# Designing a nanobody against an Ignisphaera aggregans protein

The starting design is a nanobody that sets all three CDR loops against a mostly helical face of its target, a SWIM-type domain-containing protein from Ignisphaera aggregans. Structures and outcomes here are computed, with no experiment behind them.

Target: MEYLCREQILQKFTGYDKIEEALNSKRFIVIKCREFKFYVFKGLKRDYIVAPCRFCTCDDFVINYLSRKRENPCYHVVGFKIAEKVNKVVELEVDSKILAKIVEEIVYEGFSSTLRKLLKVHQP

Starting nanobody: QVQLQESGGGLVQAGDSLRLSCAASGRTSSILDMGWFRQAPGKEREFVAGIIWSFGYPHYADFVKGRFTISRDNVKNTVYLQMNSLKPEDTAVYYCAADFLNSTGNSRDYYDYWGQGTQVTVSS

Predicted starting complex, target first:
Amino acid sequence: MEYLCREQILQKFTGYDKIEEALNSKRFIVIKCREFKFYVFKGLKRDYIVAPCRFCTCDDFVINYLSRKRENPCYHVVGFKIAEKVNKVVELEVDSKILAKIVEEIVYEGFSSTLRKLLKVHQP
Amino acid sequence: QVQLQESGGGLVQAGDSLRLSCAASGRTSSILDMGWFRQAPGKEREFVAGIIWSFGYPHYADFVKGRFTISRDNVKNTVYLQMNSLKPEDTAVYYCAADFLNSTGNSRDYYDYWGQGTQVTVSS
Repeated sequence: MEYLCREQILQKFTGYDKIEEALNSKRFIVIKCREFKFYVFKGLKRDYIVAPCRFCTCDDFVINYLSRKRENPCYHVVGFKIAEKVNKVVELEVDSKILAKIVEEIVYEGFSSTLRKLLKVHQP
Repeated sequence: QVQLQESGGGLVQAGDSLRLSCAASGRTSSILDMGWFRQAPGKEREFVAGIIWSFGYPHYADFVKGRFTISRDNVKNTVYLQMNSLKPEDTAVYYCAADFLNSTGNSRDYYDYWGQGTQVTVSS
């Protein structure tokens, strides 16, 4: 996938309020398993798998950006780069069995209850 | 192509306040984040504070939270660092830095452009 975090995006980007809300609500999650990092945006009812600056599984990215050729990607793609810059990414460390369960839940159900259980246990 | 000019450094007493300024020129519309680093003699350069340019979201290193405040002026393309309750340990050269969205690293400490620095000296 093409690298999407380009300077020109900032000039036309309209997702700043959504990114700020997501930062404040701790919606940018990275799940570490050994050397692997798995990025998840935690929505209210749906979770999205994100490759920062490259791809998102949300409808806005797939339908509007990829299919309908909208100029800018969804805010989730850019938001992870901002979240890392400002130290607002929530980090979880799991084994491969738990990671596989989270991925399966997101792919087949659109939502991971396992992820939410883990986030309650790891709350500061 | 961004040029950064710091000002406001100087010699102050412990407990005093000082305000640093950094004016940006050039391709300022593409800036993601502007920030401040410092380097004391014999030490590595360390992050102090940054601000996401598009919506004014500040972020701080753990050690300066509460004493230093970062802010911006969109009209003047200038970032400010208000330093209160200064200690001799704050003695360092302070560098302004700017980062673009397309930077090669996701590191909090990676910035594309740097100013020449301004000396801050805090006597006991």

Numbering is sequential along each chain rather than by antibody convention. CDR1 reaches target Glu7, Ile82 and Lys85, CDR2 covers target Tyr16, Glu20, Leu23, Ile82 and Val86, and CDR3 spans target Cys5, Leu10, Lys81 and Lys85. All mutations are in the nanobody.

## CDR3 and its neighbors

Round 1 puts aspartate in place of Asn102, which rests against target Glu7. The mutation is expected to help and enters the running best. Asp102 grazes target Tyr3, Cys5 and Arg6, and its charge may suit that arginine.

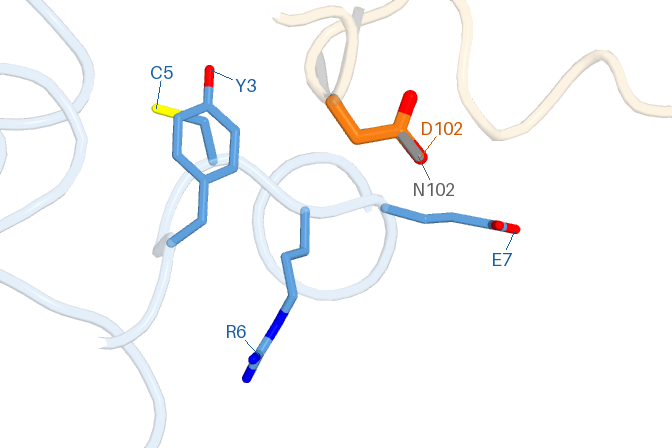
Aspartate (orange) in place of Asn102 (gray), with target Tyr3, Cys5, Arg6 and Glu7 (blue). Each close-up shows one of several predicted models, with close polar atoms joined by dashes; the text follows the consensus of the predictions, so the two can differ.

Round 2 tries alanine in place of Leu101 and serine in place of Asn106. The leucine lies against target Cys5, Arg6 and Leu10, with a backbone hydrogen bond to Lys81; the asparagine brushes target Glu84. The pair is predicted to diminish binding sharply. No reliable complex emerges, and lost hydrophobic bulk is only a plausible cause.

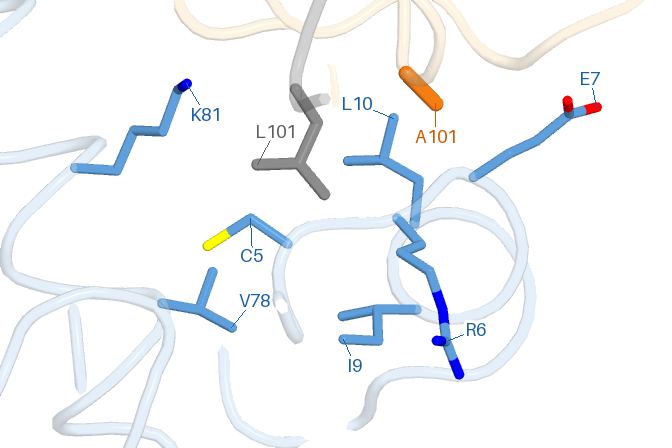
Alanine in place of Leu101, overlaid on the earlier pose near target Cys5, Arg6, Leu10 and Lys81.

Round 3 sets phenylalanine in place of Ile31, which just reaches target Leu10. It is computed to be about neutral and is not kept. The ring stays equally peripheral, which may explain this, although binder Arg27 gains contact with target Glu7.

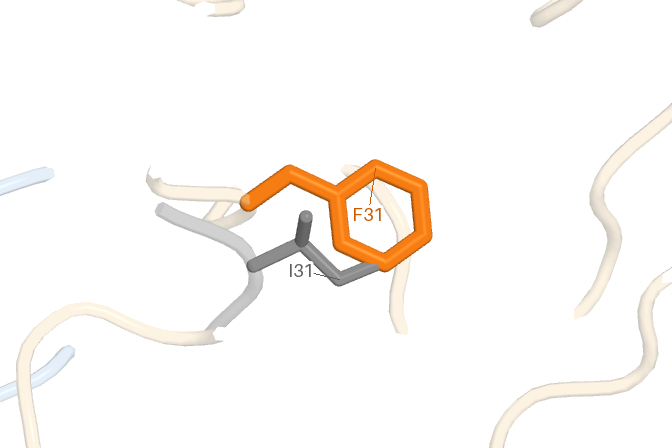
Phenylalanine in place of Ile31, with no target residue close enough to draw.

Round 4 combines valine in place of Trp53, which has no lasting target contact, with glutamine in place of Arg108, which leans on target Lys85 and Asn87. The pair is predicted to boost binding and carries forward. Val53 stays unengaged, Gln108 skims target Glu84 through Asn87, binder Asn106 settles against target Glu84, and binder Ser107 gains a backbone hydrogen bond to target Lys85. CDR3 may sit more snugly, but neither mutation can be credited alone.

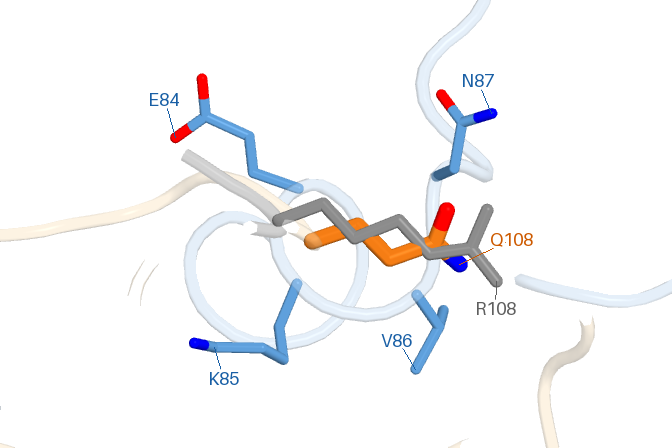
Glutamine in place of Arg108, beside target Glu84 through Asn87.

Round 5 puts aspartate in place of Ser103, phenylalanine in place of Thr104 and aspartate in place of Tyr110. Ser103 and Tyr110 make backbone hydrogen bonds to target Lys81 and Lys85 respectively; Thr104 has no regular partner. The set is expected to hurt badly. Phe104 meets target Tyr3, but both bonds vanish, as does one from binder Asn106 to target Lys81, probably loosening the loop.

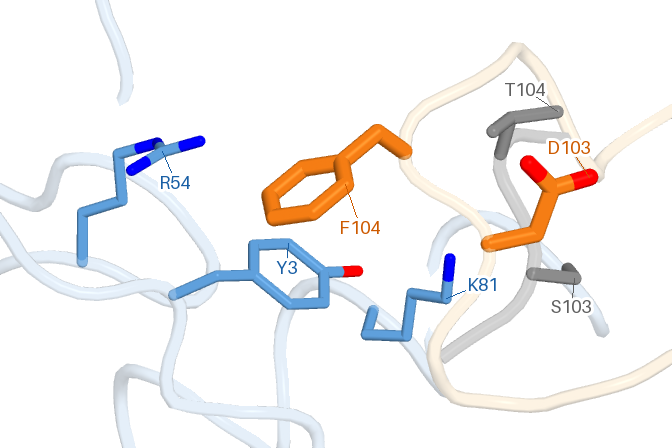
Aspartate in place of Ser103 and phenylalanine in place of Thr104, with target Tyr3, Arg54 and Lys81.

Round 6 tries glutamate in place of Gln108, lightly touching target Glu84 through Asn87. This is computed to be unfavorable, so glutamine stays. The contacts are unchanged; repulsion from target Glu84 is one possible reason.

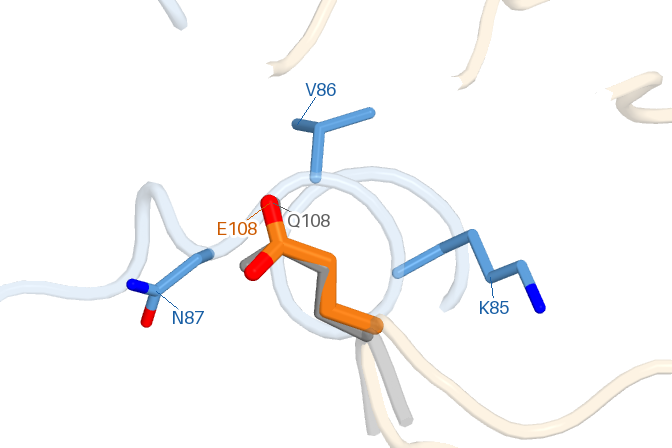
Glutamate in place of Gln108, with target Lys85, Val86 and Asn87.

## The helical face around target Lys81 and Ile82

Round 7 has methionine in place of Ser30, hydrogen-bonded to target Glu7, and proline in place of Phe55, which covers target Tyr16, Glu20 and Ile82. Together they are predicted to diminish binding greatly. No dependable pose results. Losing the hydroxyl, losing the ring or constraining CDR2 could each contribute.

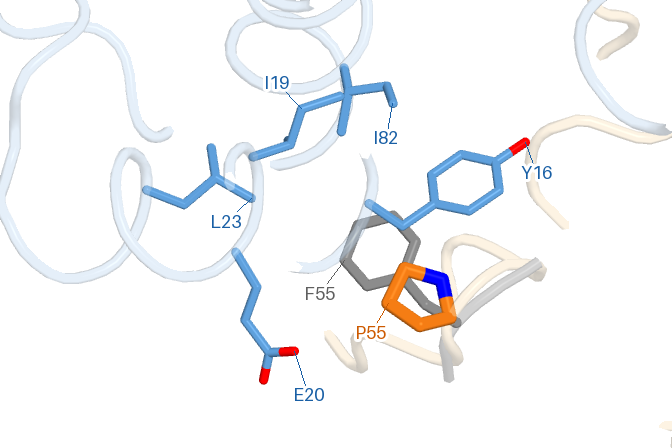
Proline in place of Phe55, overlaid on the earlier pose near target Tyr16, Glu20 and Ile82.

Round 8 uses aspartate in place of Ser103, backbone-bonded to target Lys81, and phenylalanine in place of the unengaged Thr104. The result is computed to be strongly unfavorable. Neither new residue holds the target, and binder Leu32, Leu101 and Asn106 lose contacts, suggesting a wider shift.

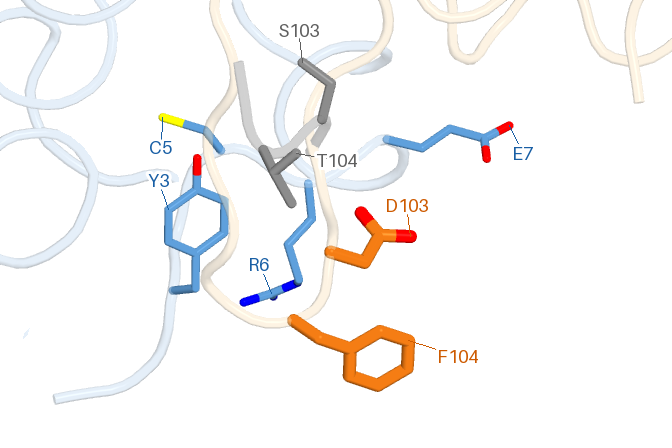
Aspartate in place of Ser103 and phenylalanine in place of Thr104, with the old binder overlaid on the new pose near target Tyr3, Arg6 and Glu7.

Round 9 places aspartate in place of both Ser103 and Tyr110, the backbone partners of target Lys81 and Lys85. This is expected to hurt considerably. Both bonds go, and Asp103 grazes target Glu7, probably a poor neighbor for another acid.

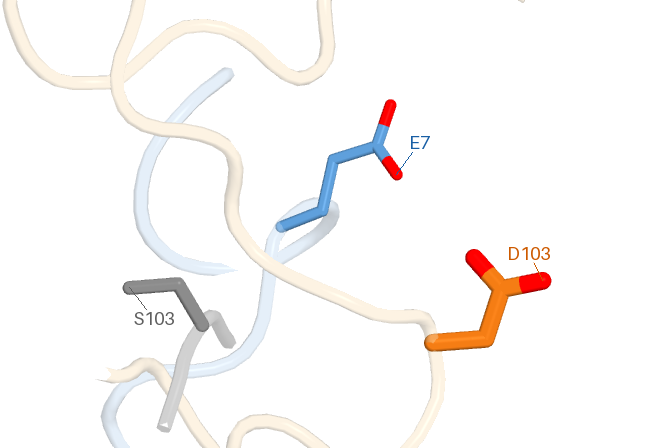
Aspartate in place of Ser103, with the old binder overlaid on the new pose near target Glu7.

Round 10 puts phenylalanine in place of both Thr104, which lacks a partner, and Tyr111, which brushes target Lys85. The pair is predicted to diminish binding, leaving round 4 as the running best. Phe104 reaches target Tyr3 and Phe111 stays marginal. Binder Asp33 gains a salt bridge to target Lys85, but contacts lost by binder Ser30, Leu32 and Leu101 may outweigh it.

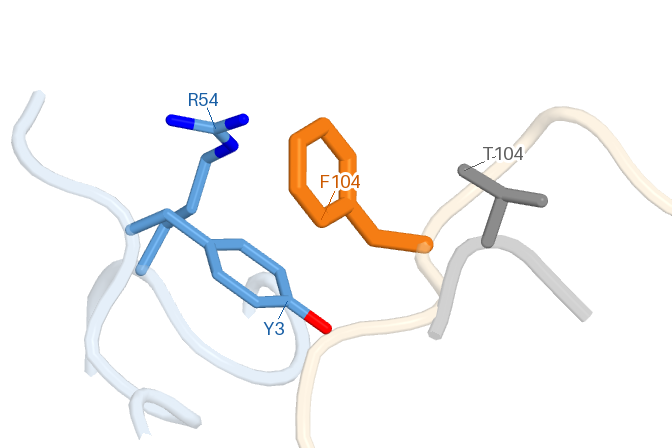
Phenylalanine in place of Thr104, with target Tyr3 and Arg54.

Round 11 combines phenylalanine in place of Leu32, aspartate in place of Ser103 and phenylalanine in place of Thr104. Leu32 touches target Ile82, Ser103 bonds to target Lys81, and Thr104 is free. The trio is computed to be favorable and becomes the running best. Phe32 nestles among target Leu10, Lys81, Ile82 and Lys85. Asp103 skims target Tyr3 and Arg6, Phe104 makes a backbone hydrogen bond to target Arg54, and binder Ser29 gains hydrogen bonds to target Glu7 and Gln11.

Only Phe32 separates this variant from round 8, so it accounts for the reversal. Its broader ring likely fills a hollow lined by hydrophobic residues and lysine stems better than leucine does.

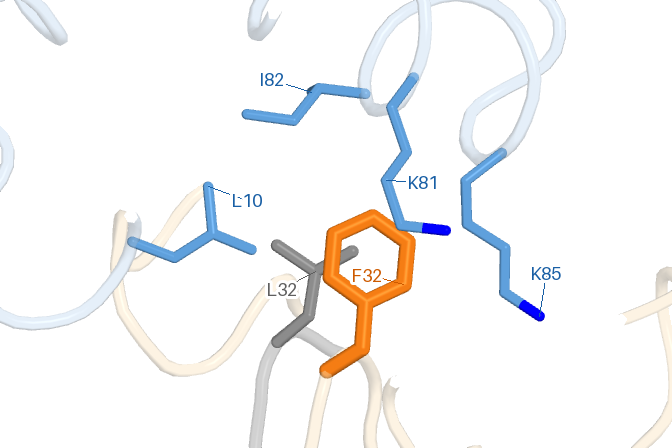
Phenylalanine in place of Leu32, with target Leu10, Lys81, Ile82 and Lys85.

## CDR2 and the patch around target Tyr16

Round 12 tries arginine in place of Ile52, tyrosine in place of Phe55 and alanine in place of Leu101. Ile52 contacts target Ile82, Lys85 and Val86; Phe55 covers target Tyr16, Ile19, Glu20 and Ile82; Leu101 meets target Glu7 and Leu10. The set is expected to hurt severely. It yields no trustworthy complex. Arginine seems ill suited to a greasy patch beside a lysine, though any of the mutations could be responsible.

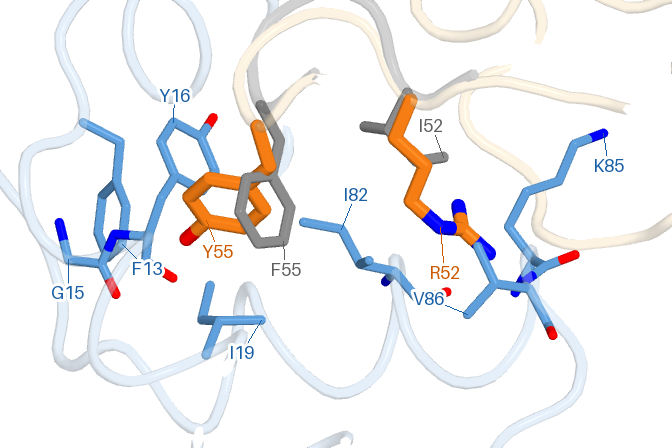
Arginine in place of Ile52 and tyrosine in place of Phe55, overlaid on the earlier pose near target Tyr16, Ile82 and Val86.

Round 13 has histidine in place of Ser30, leucine in place of Phe55 and tryptophan in place of Gly105. Ser30 bonds to target Glu7, Phe55 covers the same patch, and Gly105 grazes target Tyr3 and Arg54. This is computed to be highly unfavorable. His30 loses the hydrogen bond, Leu55 retains only target Tyr16 and Ile82, and Trp105 finds no partner. The thinner interface is a likely cause.

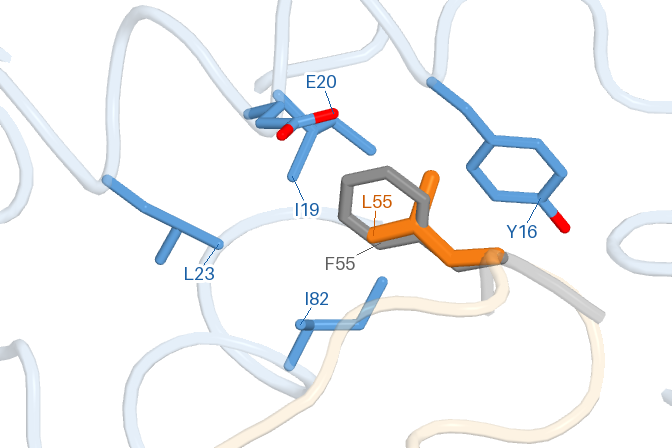
Leucine in place of Phe55, with target Tyr16, Ile19, Glu20, Leu23 and Ile82.

## The CDR3 tyrosines and target Lys85

Round 14 puts phenylalanine in place of Tyr111, which now lies along target Lys85 and hydrogen-bonds to it. The mutation is predicted to diminish binding steeply. The ring keeps its contact but the bond is gone, suggesting that the hydroxyl matters in this pose.

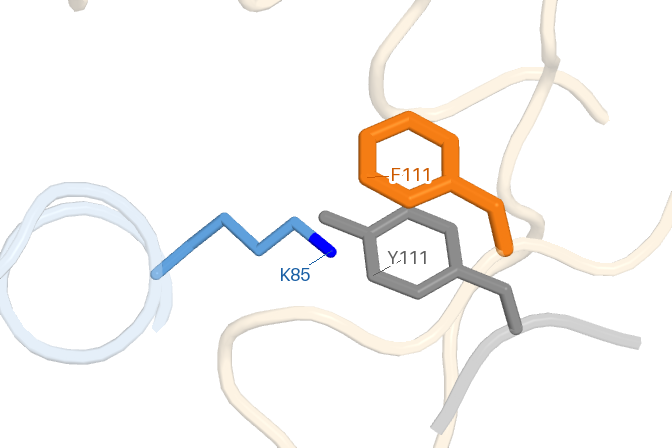
Phenylalanine in place of Tyr111, beside target Lys85.

Round 15 tries glycine in place of Phe100, aspartate in place of Tyr110 and phenylalanine in place of Tyr111. Phe100 has no consistent target contact, Tyr110 brushes target Lys85, and Tyr111 bonds to it. The combination is expected to hurt greatly. No credible pose appears; glycine's flexibility may compound the loss of the Tyr111 hydroxyl.

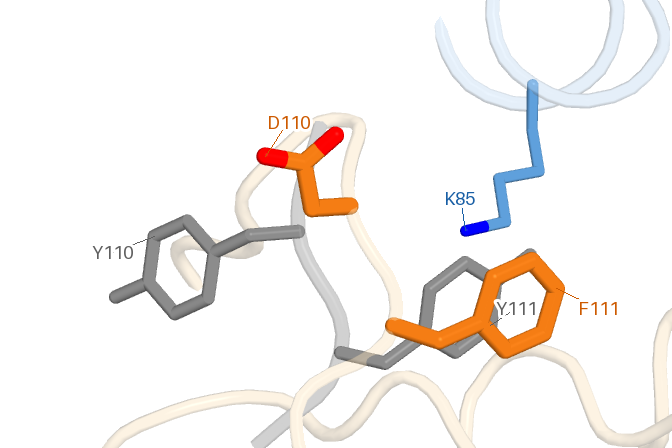
Aspartate in place of Tyr110 and phenylalanine in place of Tyr111, with target Lys85.

Round 16 tests only aspartate in place of Tyr110, at the edge of target Lys85. It is computed to be unfavorable and is dropped. Asp110 gains a backbone hydrogen bond to that lysine, so local contacts do not explain the result. The cost may lie elsewhere: binder Ser29 loses target Gln11, and binder Phe55 loses target Ile19.

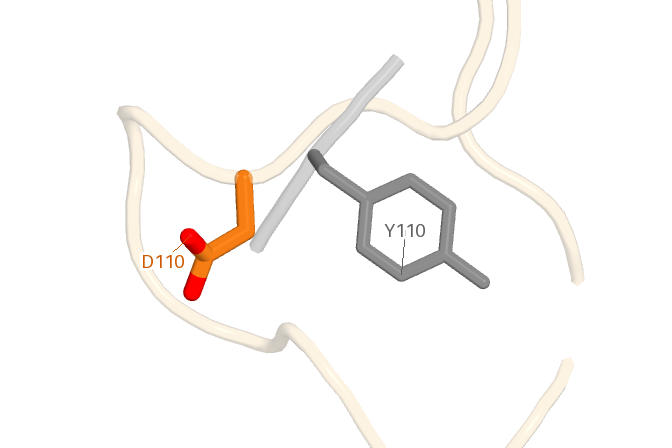
Aspartate in place of Tyr110, with no target residue close enough to draw.

## The whole interface

The best design comes from round 11 and is predicted to bind far better than the start, with a confidently modelled interface. It carries Phe32, Val53, Asp102, Asp103, Phe104 and Gln108.

Final nanobody: QVQLQESGGGLVQAGDSLRLSCAASGRTSSIFDMGWFRQAPGKEREFVAGIIVSFGYPHYADFVKGRFTISRDNVKNTVYLQMNSLKPEDTAVYYCAADFLDDFGNSQDYYDYWGQGTQVTVSS

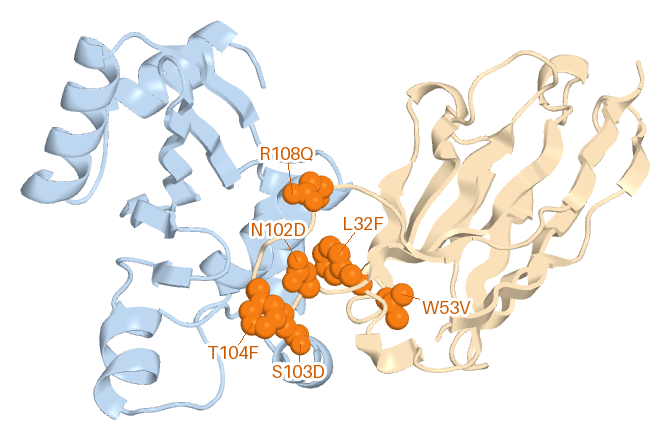
The final complex, with the target pale blue, the binder pale orange and mutated side chains as orange spheres.

The predictions favor a hydrophobic center: binder Phe32 between target Leu10 and Ile82, binder Ile52 over target Val86, binder Phe55 against target Tyr16, and binder Leu101 beside target Leu10. Evidence is clearest for Phe32, since the others change only in combinations. Around them, binder Arg27, Ser29 and Ser30 give target Glu7 polar partners, while binder Asp99 and the Tyr111 hydroxyl hold target Lys85.

The predictions argue against removing that hydroxyl, shrinking the hydrophobic residues, or placing acids at binder positions 108 and 110. They favor aspartate at 102, but accept Asp103 and Phe104 only alongside Phe32.